Side-chain edits to a nanobody against a DUF86 protein

The target was a DUF86 domain-containing protein from Thermococci. Its site was a largely helical surface where charged side chains lay among hydrophobic ones.

Target sequence: MKIKELLELVDEAIANVKIAIVSNKQRIFESPHTSWEFTKRSLELEDELDRLNKIKDYLSSFEPEEDAEKKFSKEELEELLEYLTLLREMRTHEF

Starting nanobody (VHH) sequence: QVQLVESGGGVVQPGRSLRLSCAASGFTFELFNTGWYRQAPGKQRELVASIRGLTDSTNYADSVKGRFTISRDNSKNTMYLQMNSLKPEDTAVYYCAKKKGFGPYSTEFYWGQGTQVTVSS

Co-folded model of the target and the binder:
Amino acid sequence: MKIKELLELVDEAIANVKIAIVSNKQRIFESPHTSWEFTKRSLELEDELDRLNKIKDYLSSFEPEEDAEKKFSKEELEELLEYLTLLREMRTHEF
Amino acid sequence: QVQLVESGGGVVQPGRSLRLSCAASGFTFELFNTGWYRQAPGKQRELVASIRGLTDSTNYADSVKGRFTISRDNSKNTMYLQMNSLKPEDTAVYYCAKKKGFGPYSTEFYWGQGTQVTVSS
């Protein structure tokens, strides 16, 4: 797997989290009596977005055509891919 | 393989200071959430302080705020806990921890073997 392929997954995750943030803010306006839960959720999503942006910056320090297995252990790559894949799937079930 | 080795524990009088170190290996240290936990006899393991990967934001248990300082040196793969104004209530085994995964979806940790801190008069 190339660094550029990881960056594509990160960009997809960022896009999905941004959609979730917009959707969650709409729910705050629609349900004022439960807005605390949606406000808390919005803060968590903003935190996730901040971390994803920093992961993107870290990966961008490498050459796009480099093998990710040269930069990360197998276990690290599996953990990163699991995280990015979960965030990509969340828009079908969590938004 | 993830390894975490704590050092710097000991027996001290109340009001004194200790500095704990955690030597980390087997993972990209700066990317992952790491922290210090402690467990007193007969009690559950509890968070003392943590550092979030990449952002380096810190979090402290209320009982240690203003007295303890977490830090890390990514070039040495080492995390520190500066413990000032120690109290008998701080007596515990202190563990270095690395959170498994990148997000809030895992509650699993890798643990060190622990270092004993005893604060007694």

Residues are numbered sequentially along each chain, not by an antibody scheme. At the start, the binder's CDR1 loop met target Arg51, Tyr58, Phe72 and Glu76, while CDR2 lay against target Asp47, Arg51, Lys54 and Ile55. CDR3 also reached target Arg51, along with a stretch from Glu79 to Met90.

All structures and outcomes here were computed rather than measured, and may be mistaken. Each variant was made from, and compared with, the working design, meaning the best one up to that point.

The first edit, L31M, changed a CDR1 leucine that rested against target Tyr58 and Phe72 and had a backbone hydrogen bond with target Arg51. Computed binding went down. Methionine kept those contacts, although binder Tyr105 lost touch with target Met90. The local contacts did not explain the drop, but a flexible methionine may have fitted the aromatic patch less snugly than a branched leucine.

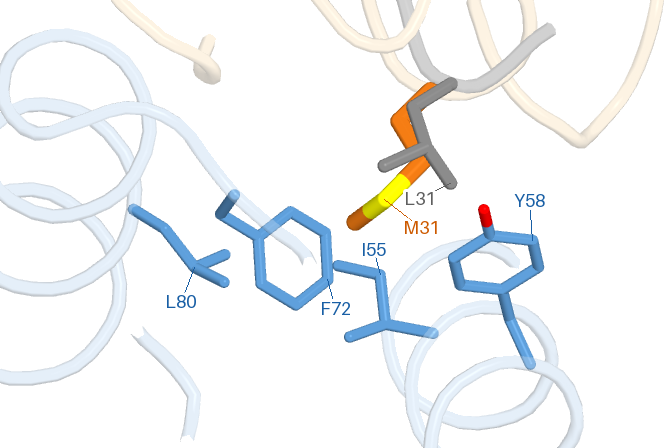
L31M is shown with the old side chain in gray, the new one in orange, and target Ile55, Tyr58, Phe72 and Leu80 in blue. Only one of the repeated predictions is pictured each time, with dashes for its possible hydrogen bonds; a bond that most other predictions lack is treated as absent in the text.

In CDR2, L54E put an acid in place of a leucine that touched target Lys54 and Ile55. The modelled interaction was about as strong as before, and the edit was not kept. Binder Glu54 formed a salt bridge with target Arg51, while binder Leu31, Asn33 and Phe102 lost their hydrogen bonds to that arginine. Other bonds appeared at target Ser73 and Glu48, so gains and losses probably cancelled.

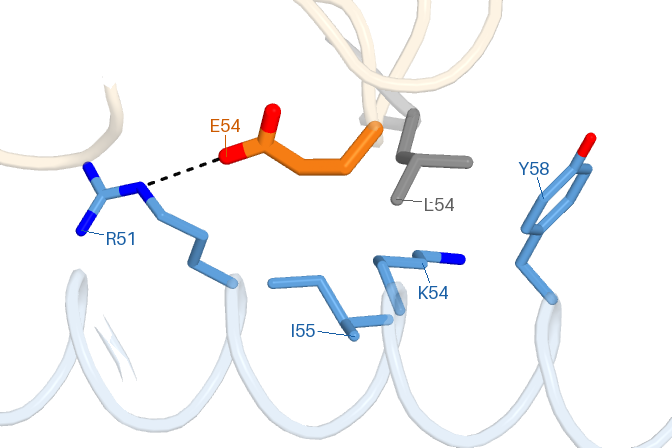
L54E is shown with target Arg51, Lys54, Ile55 and Tyr58.

E30W replaced a CDR1 glutamate that lay against target Tyr58. This variant was a poorer predicted binder. It could not be placed reliably on the target, so any explanation, such as crowding by the large indole ring, remained a guess.

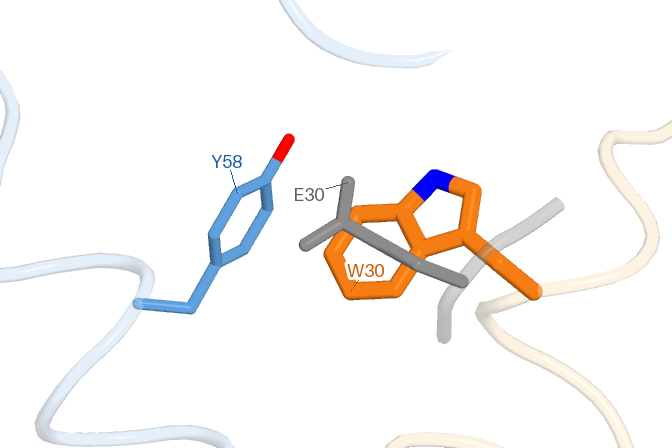
E30W is shown beside target Tyr58.

L54Q swapped the binder leucine next to target Lys54 and Ile55 for a neutral, polar side chain. The edit was predicted to destabilize the complex. No dependable structure emerged, but glutamine plausibly gave up leucine's hydrophobic contact without the compensating charge that glutamate had offered.

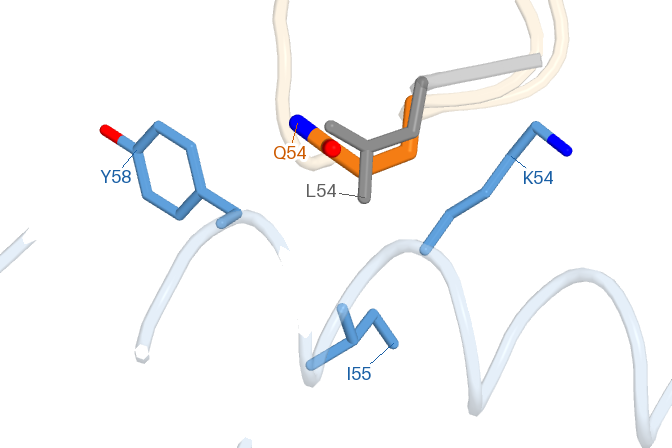
L54Q is shown with target Lys54, Ile55 and Tyr58.

In CDR3, G101N added a side chain to a glycine whose backbone hydrogen-bonded to target Glu79. The modelled interaction got weaker, and the arrangement of the complex was uncertain. Glycine fits tight spaces and unusual backbone angles, and the loop may have relied on either property.

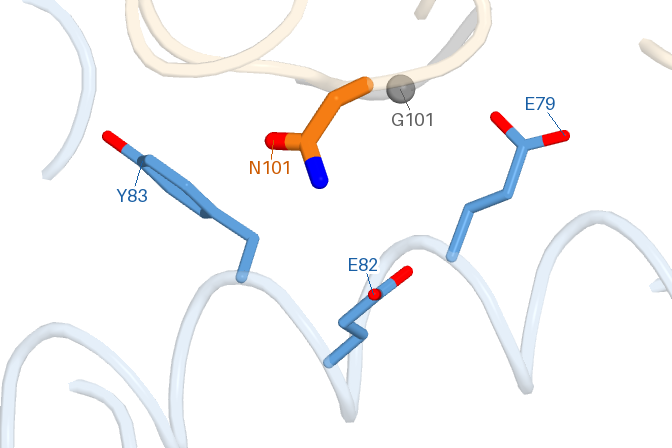
G101N is shown with target Glu79, Glu82 and Tyr83.

L54F placed an aromatic ring where the binder's leucine met target Lys54 and Ile55. Computed binding fell, with no trustworthy model of the new contacts. Hydrophobicity alone seemed insufficient here, and leucine's size and shape probably mattered too. The starting sequence remained the working design.

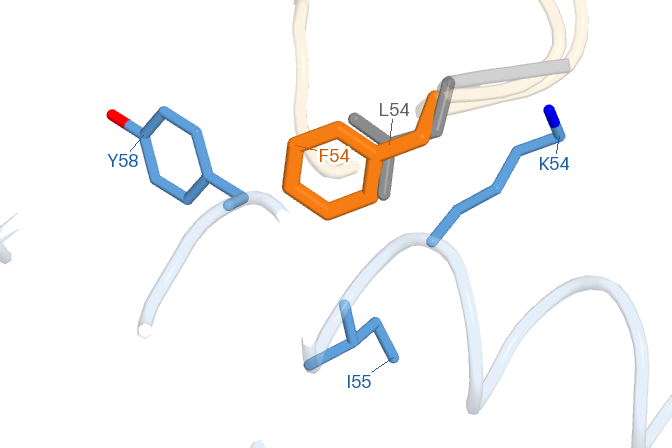
L54F is shown with target Lys54, Ile55 and Tyr58.

N33D changed a CDR1 asparagine that hydrogen-bonded to target Arg51. It was predicted to stabilize the complex and entered the working design. Binder Asp33 now formed a salt bridge with that arginine. Aspartate has nearly the shape of asparagine, so it likely added attraction without needing more room. This apparently outweighed losses nearby: binder Leu31 let go of target Arg51 and Tyr58, and binder Arg52 lost its salt bridge to target Asp47.

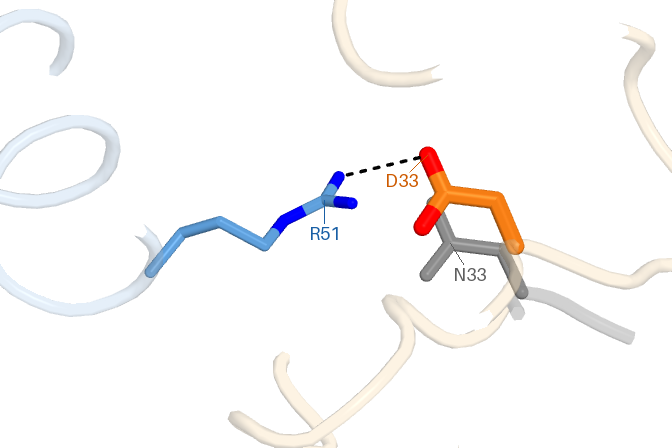
N33D is shown beside target Arg51.

Y105H altered a CDR3 tyrosine that leaned on target Leu86 and Met90. Computed binding hardly moved, and tyrosine was retained. Histidine made no lasting contact with the target, which suggested that the tyrosine's hydrophobic contacts had contributed little.

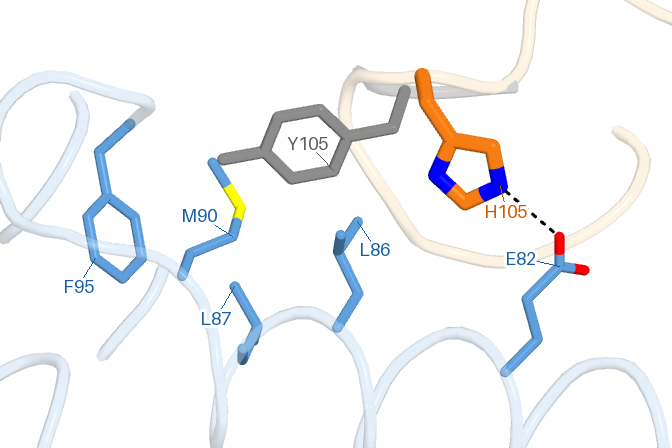
Y105H is shown with target Glu82, Leu86, Leu87, Met90 and Phe95.

D33Y exchanged the binder aspartate paired with target Arg51 for tyrosine. The variant was a far poorer predicted binder. The ring found no stable partner, and binder Arg52 and Thr55 also lost contacts. New backbone hydrogen bonds to target Ser73 and Glu75 did not compensate. The missing salt bridge was the likely cause, perhaps compounded by the added bulk.

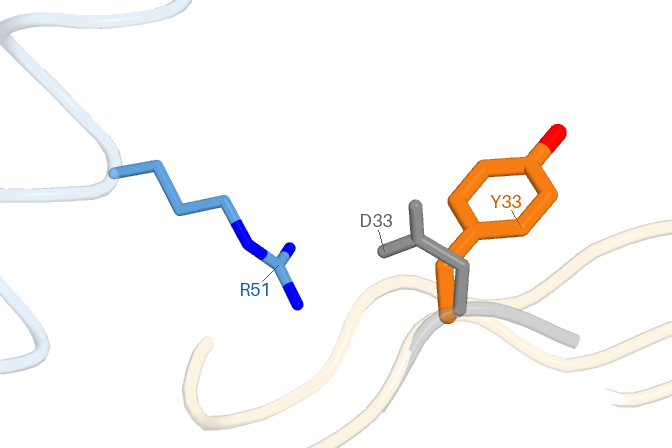
D33Y is shown beside target Arg51.

G103S changed a CDR3 glycine that only grazed target Glu48, Arg51 and Tyr83. The modelled interaction got stronger, and the edit was carried forward alongside N33D. Serine itself merely brushed target Tyr83 and Leu86. Binder Leu31 regained target Tyr58, while binder Gly101 and Tyr105 lost their contacts with target Glu79 and Leu86, respectively. These shifts did not clearly explain the gain; serine may have helped by restricting the loop's flexibility.

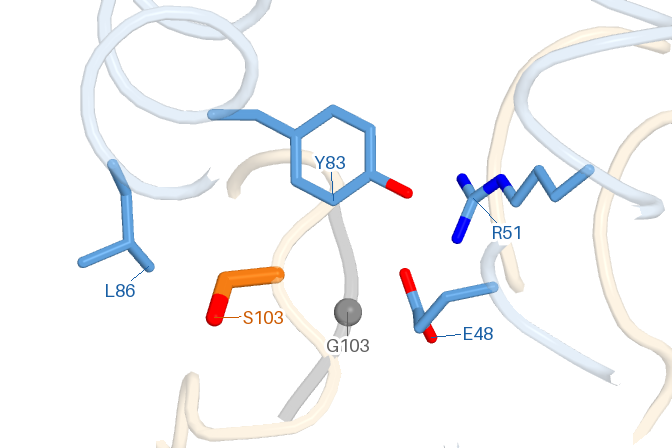
G103S is shown with target Glu48, Arg51, Tyr83 and Leu86.

R52Q removed a positive charge from CDR2. By then binder Arg52 had a salt bridge to target Glu48 and a hydrogen bond to the backbone of target Asp47, but also pressed against the like-charged target Arg51. Computed binding went down. Of those contacts, glutamine kept only the one with the arginine. Relief from repulsion probably failed to repay the lost bonds, and binder Lys99 now brought its own positive charge near target Arg51.

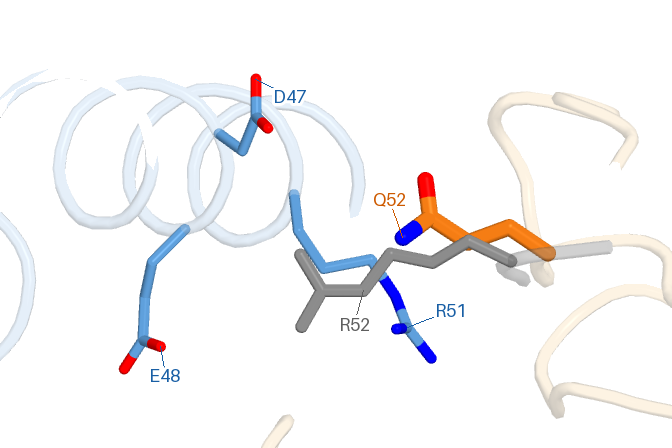
R52Q is shown with target Asp47, Glu48 and Arg51.

F102L shrank a CDR3 phenylalanine that nestled among target Arg51, Glu79, Leu80 and Tyr83, with a backbone hydrogen bond to the arginine. The variant was neither a better nor a poorer predicted binder, and phenylalanine stayed. Leucine lost that bond and the contact with target Glu79 but still touched the others, suggesting that hydrophobic bulk mattered more than aromaticity.

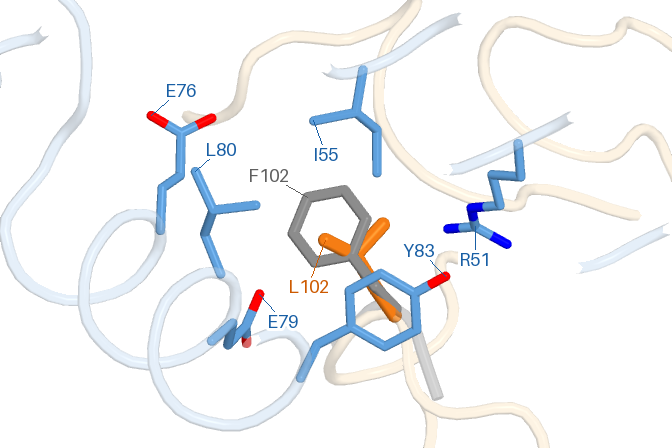
F102L is shown with target Arg51, Ile55, Glu76, Glu79, Leu80 and Tyr83.

R52E reversed the charge of the binder arginine that bonded to target Asp47 and Glu48 and lay beside target Arg51. Computed binding went up, and the edit joined the working design. Binder Glu52 formed a salt bridge with target Arg51, despite sitting near the acidic target Asp50. Among other shifts, binder Leu54 reached target Tyr58, and backbone hydrogen bonds formed to target Ser73 and Glu79. Glutamine had only removed the repulsion at this position, whereas glutamate turned it into attraction, which likely paid for the arginine's lost bonds.

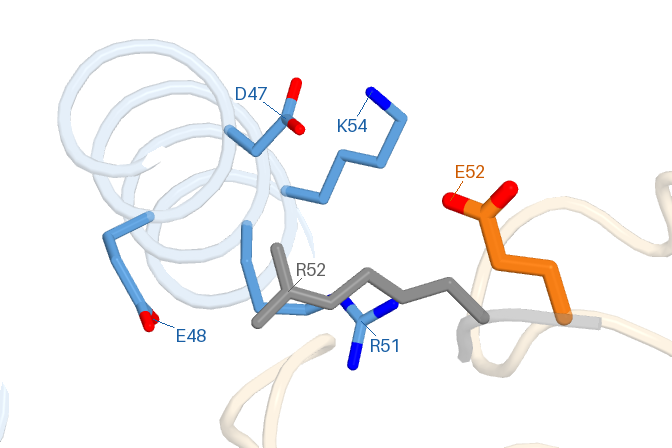
R52E is shown with target Asp47, Glu48, Arg51 and Lys54.

D33R reversed another binder charge, that of the CDR1 aspartate bridged to target Arg51. It was predicted to destabilize the complex severely. The new arginine held no consistent contact with the target, and binder Ser103 lost contacts it had acquired with target Glu48 and Tyr83. As with tyrosine, the salt bridge was gone, and like charges probably kept the arginines apart.

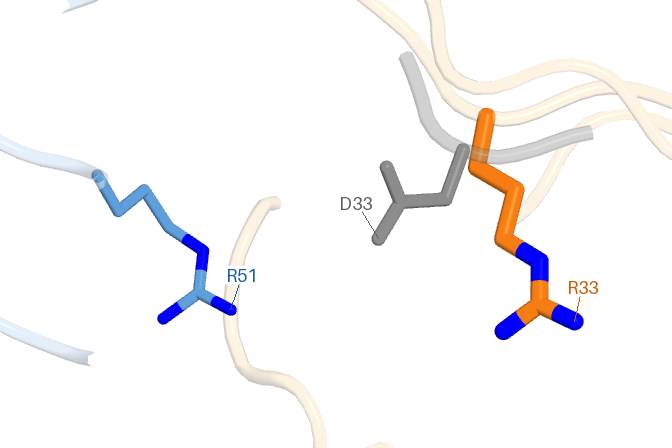
D33R is shown beside target Arg51.

Y105E replaced the CDR3 tyrosine, which in the working design had shifted to lie against target Glu44 and Asp47, hydrogen-bonding to the latter. The modelled interaction got much weaker. Glutamate still touched target Glu44 but placed its charge close to both that residue and target Glu48. Since histidine had been tolerated earlier, albeit in different surroundings, repulsion was a likelier cause than loss of the tyrosine alone.

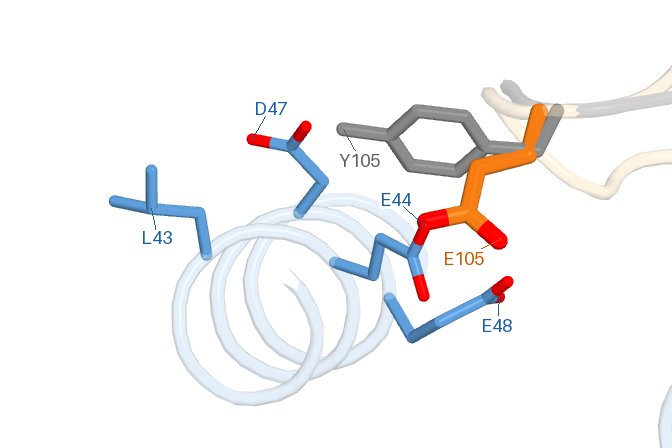
Y105E is shown with target Leu43, Glu44, Asp47 and Glu48.

T55Q lengthened a CDR2 residue that rested on target Lys54. Computed binding was essentially unchanged, and threonine remained. Glutamine kept the contact and added a hydrogen bond to the lysine. Such a bond may bring little when both side chains are flexible and could bond to water instead.

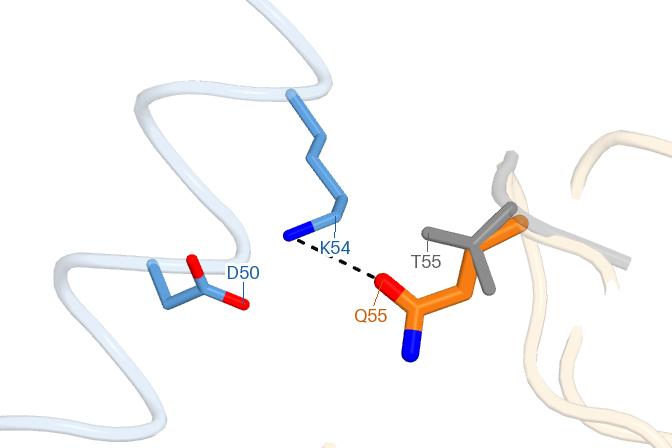
T55Q is shown with target Asp50 and Lys54.

The best design overall carried N33D, G103S and R52E. It was a far better predicted binder than the start, and its interface was modelled with confidence.

Final sequence: QVQLVESGGGVVQPGRSLRLSCAASGFTFELFDTGWYRQAPGKQRELVASIEGLTDSTNYADSVKGRFTISRDNSKNTMYLQMNSLKPEDTAVYYCAKKKGFSPYSTEFYWGQGTQVTVSS

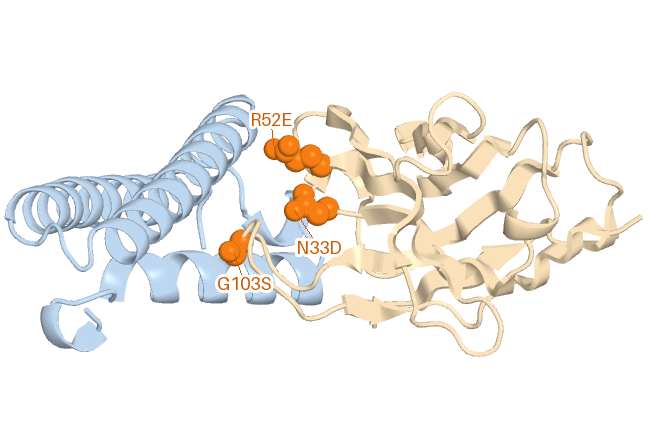
The whole final complex is shown with the target in pale blue, the binder in pale orange, and the side chains changed by N33D, R52E and G103S as orange spheres.

Above all, the predictions favored acidic side chains at binder positions 33 and 52, both paired with target Arg51. They also favored hydrophobic contact nearby: binder Leu31 against target Tyr58 and Phe72, binder Leu54 against target Lys54, Ile55 and Tyr58, and phenylalanine or leucine at binder position 102 against target Leu80 and Tyr83. In CDR3 they preferred glycine at 101 and serine at 103. Binder Thr28 and Lys98 bonded to target Glu76 and Glu79, respectively, though neither was varied.

The predictions weighed most heavily against tyrosine or arginine at binder position 33 and glutamate at 105. They also disfavored tryptophan at 30, methionine at 31, glutamine at 52 or 54, phenylalanine at 54 and asparagine at 101. Negative charge was favored where it could pair with target Arg51 without displacing that residue's hydrogen bonds, and a neutral side chain was preferred facing target Glu44 and Glu48.